A nanobody against Oligoflexus 5-formyltetrahydrofolate cyclo-ligase

The target is 5-formyltetrahydrofolate cyclo-ligase from Oligoflexus, an enzyme of folate metabolism. The site is a mostly helical surface, where a patch of aliphatic side chains and glutamines is bordered by acidic residues.

Target sequence: MHKATLRKQLLQKRLAMPESEWCDKSQKLVQQLLTWMKGQTFDHYILYRSFRREPSLEQLAALLPVQATYYPRIQGQSMDFYSSSGAFVTNRFGLEEPEPHPAHQLLTFSPKTLLIIPALAYDHRCFRLGYGGGFFDRFLAHHKVTTLGVCFEAFLVNELPTEPHDHPVQSVSTDSRFLTAPP

Starting nanobody: QVQLQESGGGLVQAGGSLRLSCAASERISRFVTVGWFRQGPGKEREFAAAILTLVGKTYYADSVKGRFTISRDNDKNTVYLQMNSLKPDDTAVYYCAAGRRNVNLENLDPSDYAYWGQGTQVTVSS

Predicted complex (target, then binder):
Amino acid sequence: MHKATLRKQLLQKRLAMPESEWCDKSQKLVQQLLTWMKGQTFDHYILYRSFRREPSLEQLAALLPVQATYYPRIQGQSMDFYSSSGAFVTNRFGLEEPEPHPAHQLLTFSPKTLLIIPALAYDHRCFRLGYGGGFFDRFLAHHKVTTLGVCFEAFLVNELPTEPHDHPVQSVSTDSRFLTAPP
Amino acid sequence: QVQLQESGGGLVQAGGSLRLSCAASERISRFVTVGWFRQGPGKEREFAAAILTLVGKTYYADSVKGRFTISRDNDKNTVYLQMNSLKPDDTAVYYCAAGRRNVNLENLDPSDYAYWGQGTQVTVSS
């Protein structure tokens, strides 16, 4: 199936999810993340604001240090990250982004940086089907961070179409289970 | 859609106790935060207490700390405010509030809560 057709089908399916189901499954996913994070140390957490029924991470964000929690902002073809201590604005697509204050920008990245990546789907190999902009792929080409993909269980598929330059995330959590990318 | 209904307000003498209840029309686990705000005569609405629904961590305004206790009963979809050692300055309309977004717990602002009850009057006589 062509990626563009698959994206459209999966987005329609996700948008049809009732709000109560979205909230309940988001809570279960956050509980999975908290269990996985137990006993690990990260210097910085990069989250996202939910857009078009992505799993909500608001319950996780409430438990993290504000100064260590960052959110993406699109800058041309790249992605910058700013602390959650600043103000948020809604961009032209309806996505909430942090204001680009230089004092709040995350400039250093390492395996002690946790990047939580939403997608329309993940597969059992931990490949993702994103929205087609390539922003995470470009960021990950230049930075080594700890990656964790998230989606609802209904959007964990057997195998996604992939291209030679696509890279899996290290692990995926759904509202039901946790997967690690095969070696 | 979401409804919050307060109860348990009334008239009480200084030094007395009251327990407020906030019944939600859905599971309280679907909110990030549930809390209580109050508005005294001629005053602005102010934060009193809040609970993070996932882990049960609680927060209190300095003016009520040690005297008020927020708690929850998930099976009844209800959040409680136990108010002890009441003072005349505690006289206010008490509002239950809830939100689905992470709120700034260092600056607890009413505008960060999307859902509100109608309020229940608490009057503390001397």
């Amino acid at each position: 199936m062509h990626k563009a057709t698959l994206r459209k089908q999966l987005l329609q399916k996700r948008l049809a999810m009732p709000e109560s189901e979205w909230c309940d499954k988001s809570q279960k996913l956050v509980q999975q993340l908290l269990t996985w994070m137990k006993g690990q140390t990260f210097d910085h957490y990069i989250l996202y604001r939910s857009f078009r029924r992505e799993p909500s991470l608001e319950q996780l964000a409430a438990l993290l240090p504000v100064q260590a929690t960052y959110y993406p902002r699109i800058q041309g073809q790249s992605m910058d990250f700013y602390s959650s201590s600043g103000a948020f604005v809604t961009n032209r697509f309806g996505l909430e982004e942090p204001e680009p204050h230089p004092a709040h920008q995350l400039l250093t990245f390492s395996p002690k940086t946790l990047l939580i990546i939403p997608a329309l789907a993940y597969d059992h190999r931990c490949f993702r089907l994103g929205y087609g902009g390539g922003f995470f792929d470009r960021f990950l080409a230049h930075h080594k961070v700890t990656t964790l993909g998230v989606c609802f269980e209904a959007f964990l598929v057997n195998e996604l179409p992939t291209e030679p330059h696509d890279h899996p995330v290290q692990s995926v959590s759904t509202d039901s289970r946790f997967l690690t990318a095969p070696p | 859609q979401v409804q919050l209904q307060e109860s348990g307000g009334g008239l009480v003498q200084a030094g007395g106790s009251l327990r407020l209840s906030c019944a939600a029309s859905e599971r309280i686990s679907r909110f990030v935060t549930v809390g209580w705000f109050r508005q005294g005569p001629g005053k602005e609405r102010e934060f009193a207490a809040a609970i993070l629904t996932l882990v049960g961590k609680t927060y209190y305004a300095d003016s009520v700390k040690g005297r008020f206790t927020i708690s929850r009963d998930n099976d009844k979809n209800t959040v409680y405010l136990q108010m002890n050692s009441l003072k005349p300055d505690d006289t206010a309309v008490y509002y239950c509030a809830a939100g689905r977004r992470n709120v700034n717990l260092e600056n607890l602002d009413p505008s960060d809560y999307a859902y509100w009850g109608q309020g229940t009057q608490v009057t503390v006589s001397s």

All structures here are computed, and every effect on binding is a judgment drawn from the predicted interface, not a measurement. Residues are numbered sequentially along each chain, without an antibody numbering scheme.

In the starting design, CDR1 lies against the target's Cys23, Asp24, Gln27, Glu58 and Gln59. CDR2 covers the patch around target Gln31, Ala62 and Leu63, while CDR3 reaches Glu19, Glu58, Ala61 and Glu96. Each mutant is made from the running best, initially this design, and compared with it.

Leu52Trp, in CDR2, comes out behind in the prediction. The leucine rests against target Ala62, and with tryptophan the nanobody can no longer be placed with confidence. The indole is plausibly too large for a position so close to the helix.

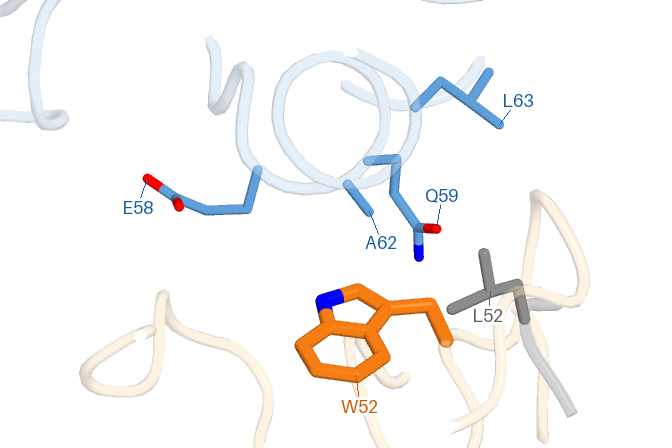
Leu52Trp near target Glu58, Gln59, Ala62 and Leu63, with the old side chain in gray, the new one in orange and target residues in blue. Only one of the repeated predictions is pictured each time, with dashes for its possible hydrogen bonds; the description keeps to bonds found in a majority of the models.

Arg101Asn, in CDR3, is predicted to weaken binding greatly. The arginine forms a salt bridge with target Glu96, despite lying near the like charge of target Arg49, and the mutant has no reliable docking. A short, neutral asparagine probably cannot replace that pairing.

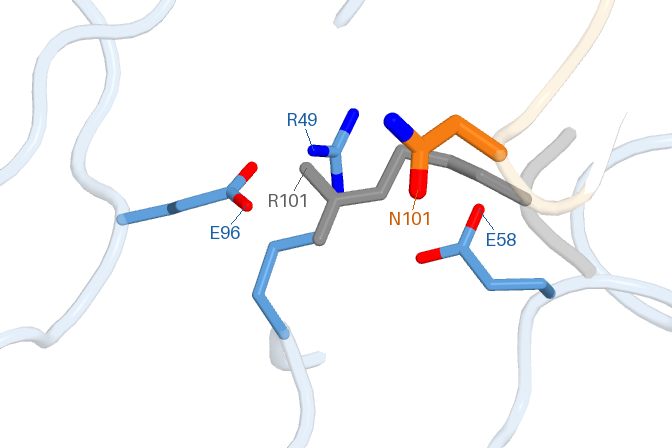
Arg101Asn with target Arg49, Glu58 and Glu96.

Leu52Gly falls far behind in the prediction. Glycine removes the side chain that meets target Ala62, and the modelled complex becomes uncertain. Taken with the tryptophan result, this suggests that the position needs a nonpolar group of moderate size.

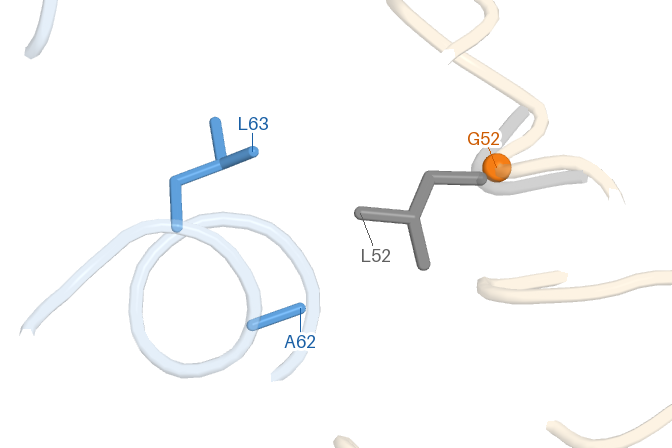
Leu52Gly laid onto the earlier design's pose, beside target Ala62 and Leu63.

Ser29Thr, in CDR1, leaves predicted binding about unchanged. Threonine keeps a hydroxyl, and with it the hydrogen bond to target Gln27, while the backbone bond to target Gln59 also persists. Binder Arg30 gains a contact with target Ser20 to no evident benefit, so serine stays.

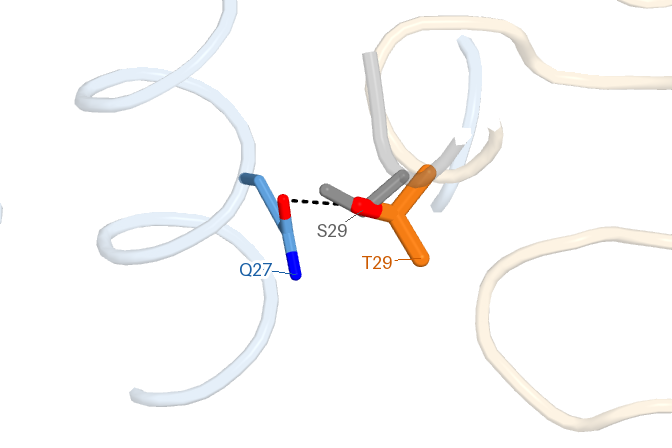
Ser29Thr beside target Gln27.

With Tyr115Gln, in CDR3, binding is predicted to weaken. The tyrosine only grazes target Glu19, yet replacing it leaves the nanobody's placement in doubt. So marginal a contact does not explain the loss, though the ring may help support the loop.

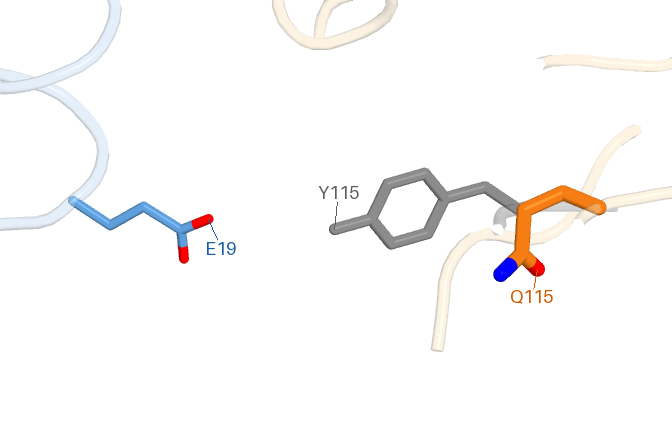
Tyr115Gln near target Glu19.

Ser29Ala comes out about level in the prediction and is not kept. The side-chain hydrogen bond to target Gln27 disappears, while the backbone bond to target Gln59 remains. Since serine, threonine and alanine fare alike, the hydroxyl appears to contribute little.

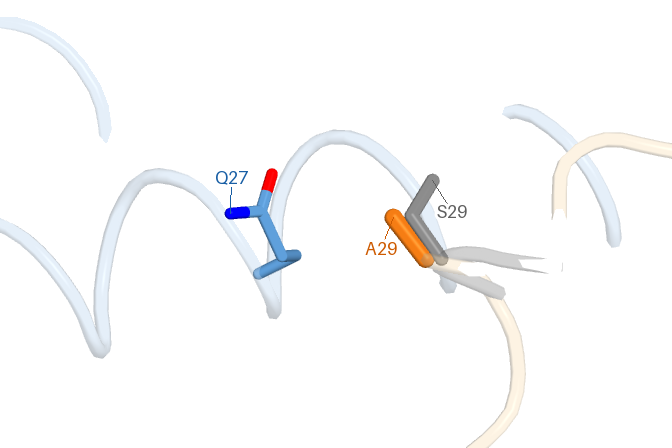
Ser29Ala beside target Gln27.

Leu54Asp, in CDR2, is predicted to weaken binding sharply. The leucine sits among target Gln27, Gln31 and Gln59, and aspartate yields no dependable binding arrangement. Glutamines offer nonpolar methylene groups as well as polar tips, so the likely cost is burying a charge where hydrocarbon fits.

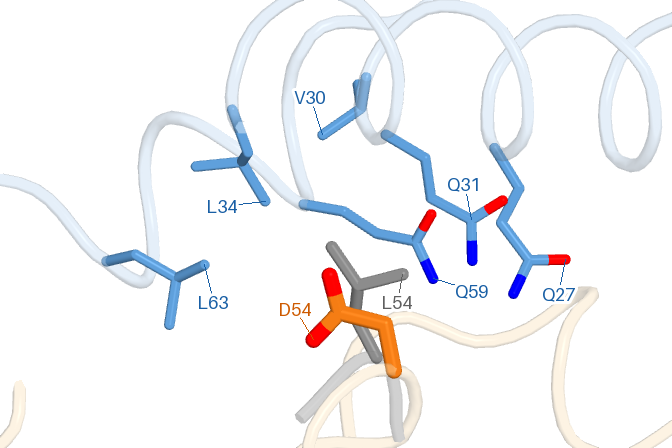
Leu54Asp laid onto the earlier design's pose, among target Gln27, Val30, Gln31, Leu34, Gln59 and Leu63.

Leu54Asn lands far behind in the prediction. Leucine's fit among the same glutamines again gives way to an uncertain complex. Asparagine is neutral and close to leucine in size, so charge alone cannot account for both results, and lost hydrophobic contact is the likelier common cause.

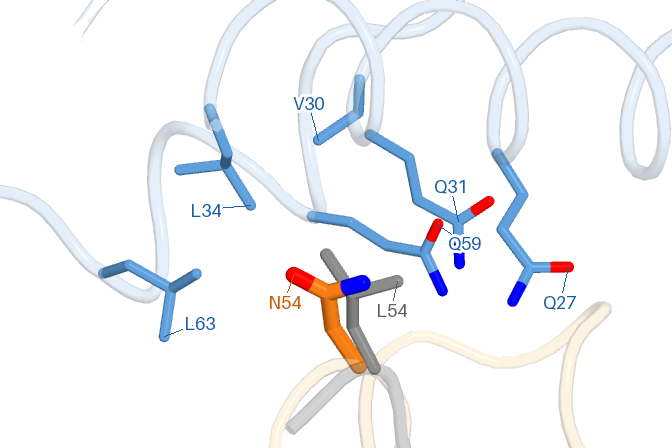
Leu54Asn laid onto the earlier design's pose, among target Gln27, Val30, Gln31, Leu34, Gln59 and Leu63.

Asn102Ala, in CDR3, is predicted to strengthen binding greatly, and this mutant replaces the starting design as the running best. Like asparagine, alanine makes a backbone hydrogen bond to target Glu58 and lies against target Ala61 and Ala62. The gains are elsewhere: binder Arg101 adds a salt bridge to target Glu58 and settles against target Arg49, and binder Arg30 reaches target Ser20. A methyl group may suit the alanine surface better than a polar amide does, letting the loop seat more closely.

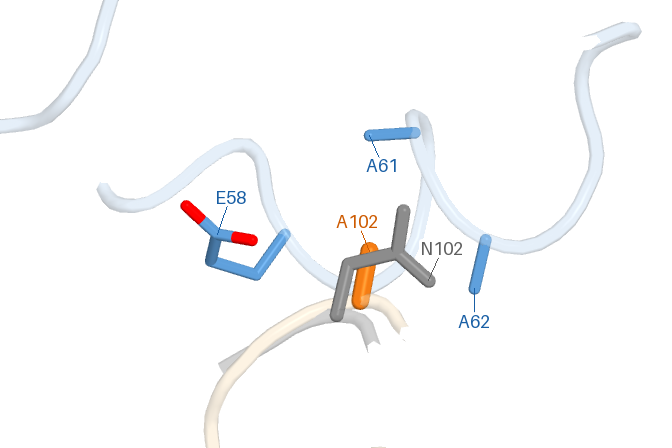
Asn102Ala with target Glu58, Ala61 and Ala62.

Ala102Arg comes out behind in the prediction, so alanine stays. Arginine keeps the existing contacts, touches target Val66, and adds hydrogen bonds to target Ser84 and the backbone of target Ala61 and Leu64. Binder Leu54 also gains target Val30. These extra contacts do not explain the result, but they may fail to repay the cost of immobilizing and desolvating a long, charged side chain.

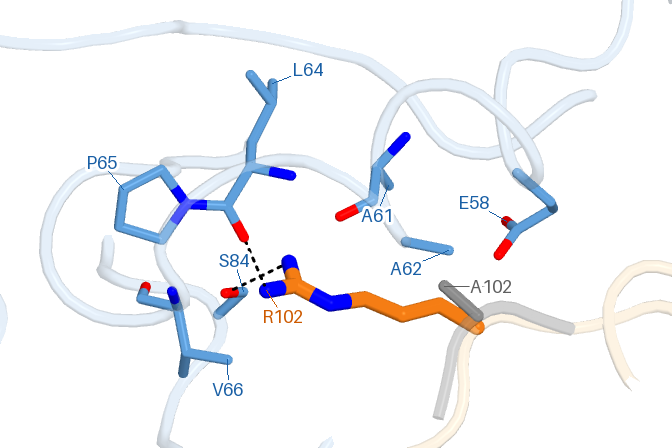
Ala102Arg with target Glu58, Ala61, Ala62, Leu64, Val66 and Ser84.

For Leu54Val, the prediction is weaker binding. Valine still meets target Gln27, Gln31 and Gln59, while binder Leu52 gains target Leu63 and binder Arg100 loses target Cys23. Being nonpolar is apparently not enough here, and the shorter, beta-branched side chain probably fills the space less well.

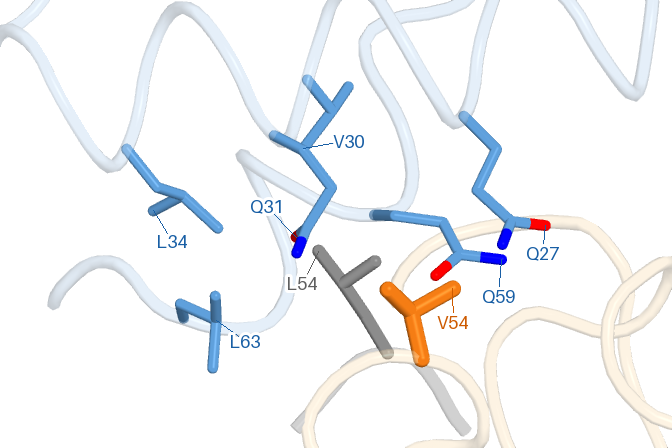
Leu54Val among target Gln27, Val30, Gln31, Leu34, Gln59 and Leu63.

Arg30Tyr, in CDR1, comes out ahead in the prediction and joins Asn102Ala in the running best. Tyrosine keeps the contacts with target Ser20 and Cys23 but gives up the salt bridge to target Asp24. Binder Leu54 picks up target Val30, and binder Arg100 loses target Cys23. A flat ring may cover these small residues better than flexible arginine, and a salt bridge exposed to water is often worth little.

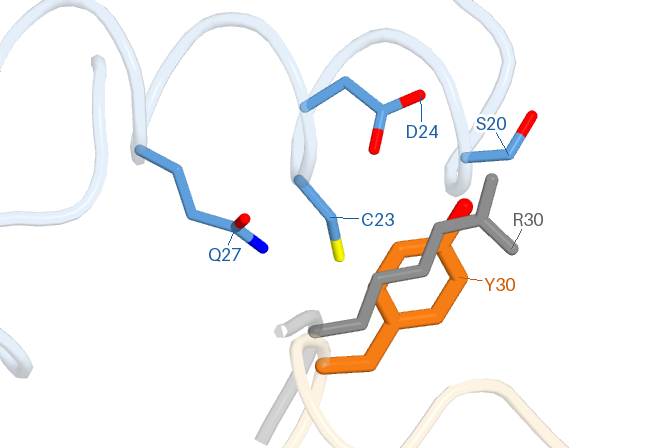
Arg30Tyr with target Ser20, Cys23, Asp24 and Gln27.

Phe31Tyr + Leu54Phe + Arg101Gln is predicted to weaken binding by a wide margin. Binder residue 31 keeps its backbone bond to target Gln59, and Phe54 retains leucine's contacts while extending to target Leu34. Gln101 trades the salt bridge with target Glu96 for a hydrogen bond and leaves target Arg49. Binder Ser29 and Thr53 both lose their hydrogen bonds to target Gln59. Crowding by the phenyl ring and loss of the charge pair are both plausible causes, but no single substitution can be blamed.

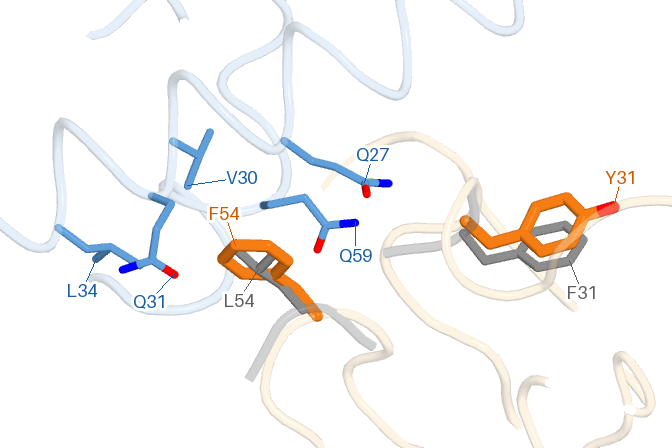
Leu54Phe and Phe31Tyr with target Gln27, Val30, Gln31, Leu34 and Gln59.

Ser29Asn + Val32Tyr + Arg100Lys drops far behind in the prediction. In the running best, the Ser29 backbone bonds to target Gln27 and Gln59, Val32 lies against target Glu58 and Gln59, and Arg100 pairs with target Glu19. The mutant's placement is too uncertain for new contacts to be read. Tyrosine may be too bulky for the valine's space, although its effect cannot be separated from the others.

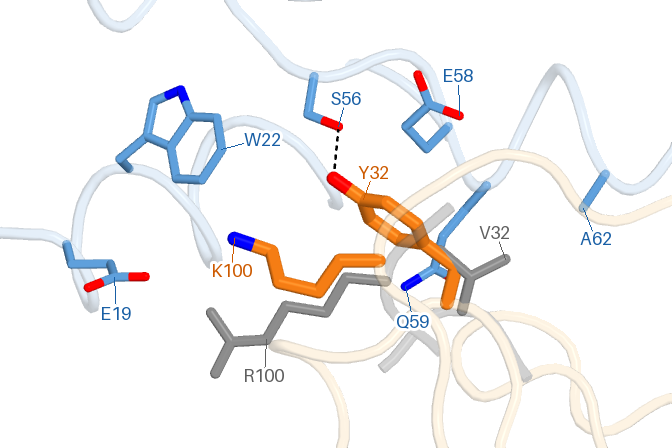
Val32Tyr and Arg100Lys with target Glu19, Trp22, Ser56, Glu58, Gln59 and Ala62.

Gly99Thr + Arg100Lys + Leu108Ile, all in CDR3, is predicted to strengthen binding, and all three substitutions pass into the running best. Lysine preserves the salt bridge to target Glu19, while binder positions 99 and 108 have no consistent contact with the target before or after. The contacts leave the gain unexplained. A change in loop shape or stiffness is possible, and the credit belongs to the set.

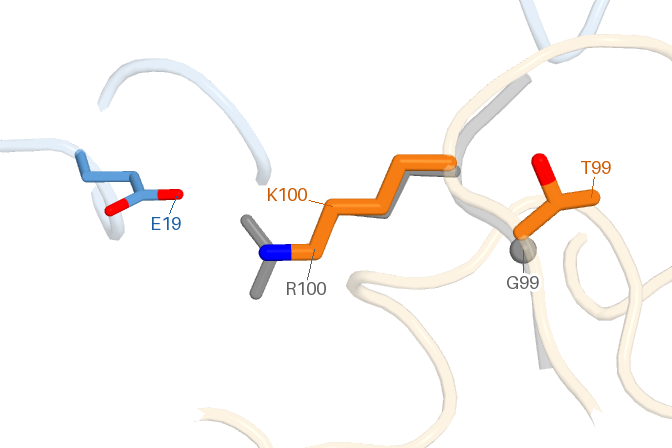
Arg100Lys and Gly99Thr near target Glu19.

Val34Met + Lys100Arg + Ala102Asn comes out far behind in the prediction. Binder residue 34 makes no lasting target contact in either form, Arg100 still pairs with target Glu19, and Asn102 has the same partners as alanine. Binder Ser29 gains a hydrogen bond to target Gln27, and binder Tyr30 touches target Asp24. However, binder Thr53, Leu54 and Arg101 lose, respectively, the hydrogen bond to target Gln59 and the close contacts with target Val30 and Arg49. The result agrees with the earlier preference for Ala102, though the other substitutions may contribute.

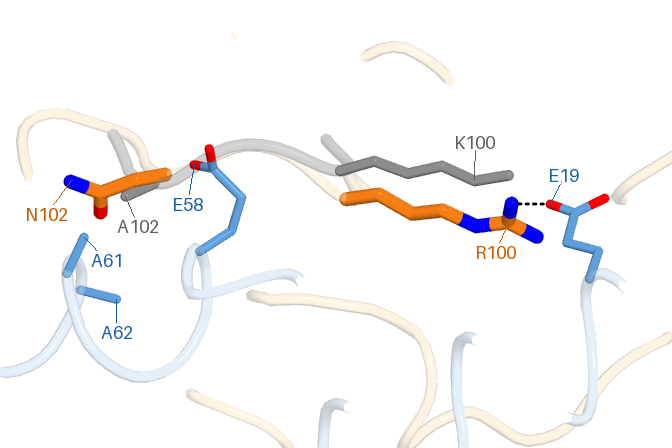
Ala102Asn and Lys100Arg with target Glu19, Glu58, Ala61 and Ala62.

The best design overall is Arg30Tyr + Gly99Thr + Arg100Lys + Asn102Ala + Leu108Ile, which comes out far ahead of the start in the prediction. Its interface is modelled with confidence and also includes a salt bridge from binder Arg27 to target Asp24 and a contact between binder Asn104 and target Val66.

Final nanobody: QVQLQESGGGLVQAGGSLRLSCAASERISYFVTVGWFRQGPGKEREFAAAILTLVGKTYYADSVKGRFTISRDNDKNTVYLQMNSLKPDDTAVYYCAATKRAVNLENIDPSDYAYWGQGTQVTVSS

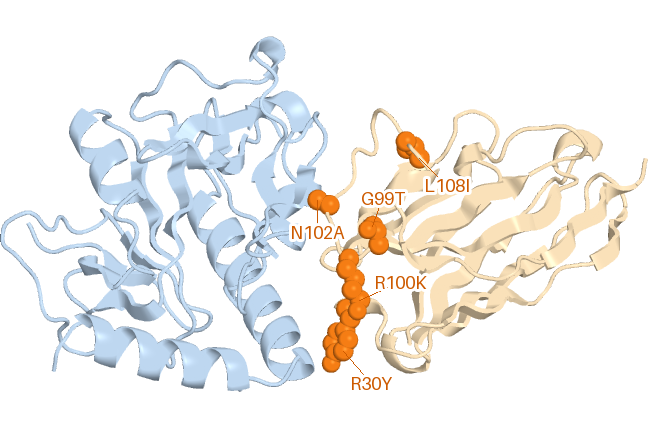
The whole final complex, with the target in pale blue, the binder in pale orange and the side chains that differ from the start as orange spheres.

Against this target, the predictions favor a closely fitted nonpolar center with positive charges at its edges. In CDR2 that means leucine at 52, over target Ala62 and Leu63, and leucine at 54, among target Gln27, Val30, Gln31 and Gln59. In CDR3 they favor alanine at 102 against target Ala61 and Ala62, and arginine at 101 for target Glu96. A basic residue at 100 pairs with target Glu19, with lysine favored only as part of a set with Thr99 and Ile108. In CDR1, tyrosine at 30 suits target Ser20 and Cys23, while position 29 accepts serine, threonine or alanine. The hydrogen bonds to target Gln59 from binder Thr53 and the Phe31 backbone look worth preserving.

The predictions argue against polar or shorter side chains at 54, glycine or tryptophan at 52, asparagine at 101, asparagine or arginine at 102, and glutamine in place of Tyr115. They reward side chains whose size and polarity match the surface beneath them more consistently than side chains that simply add contacts.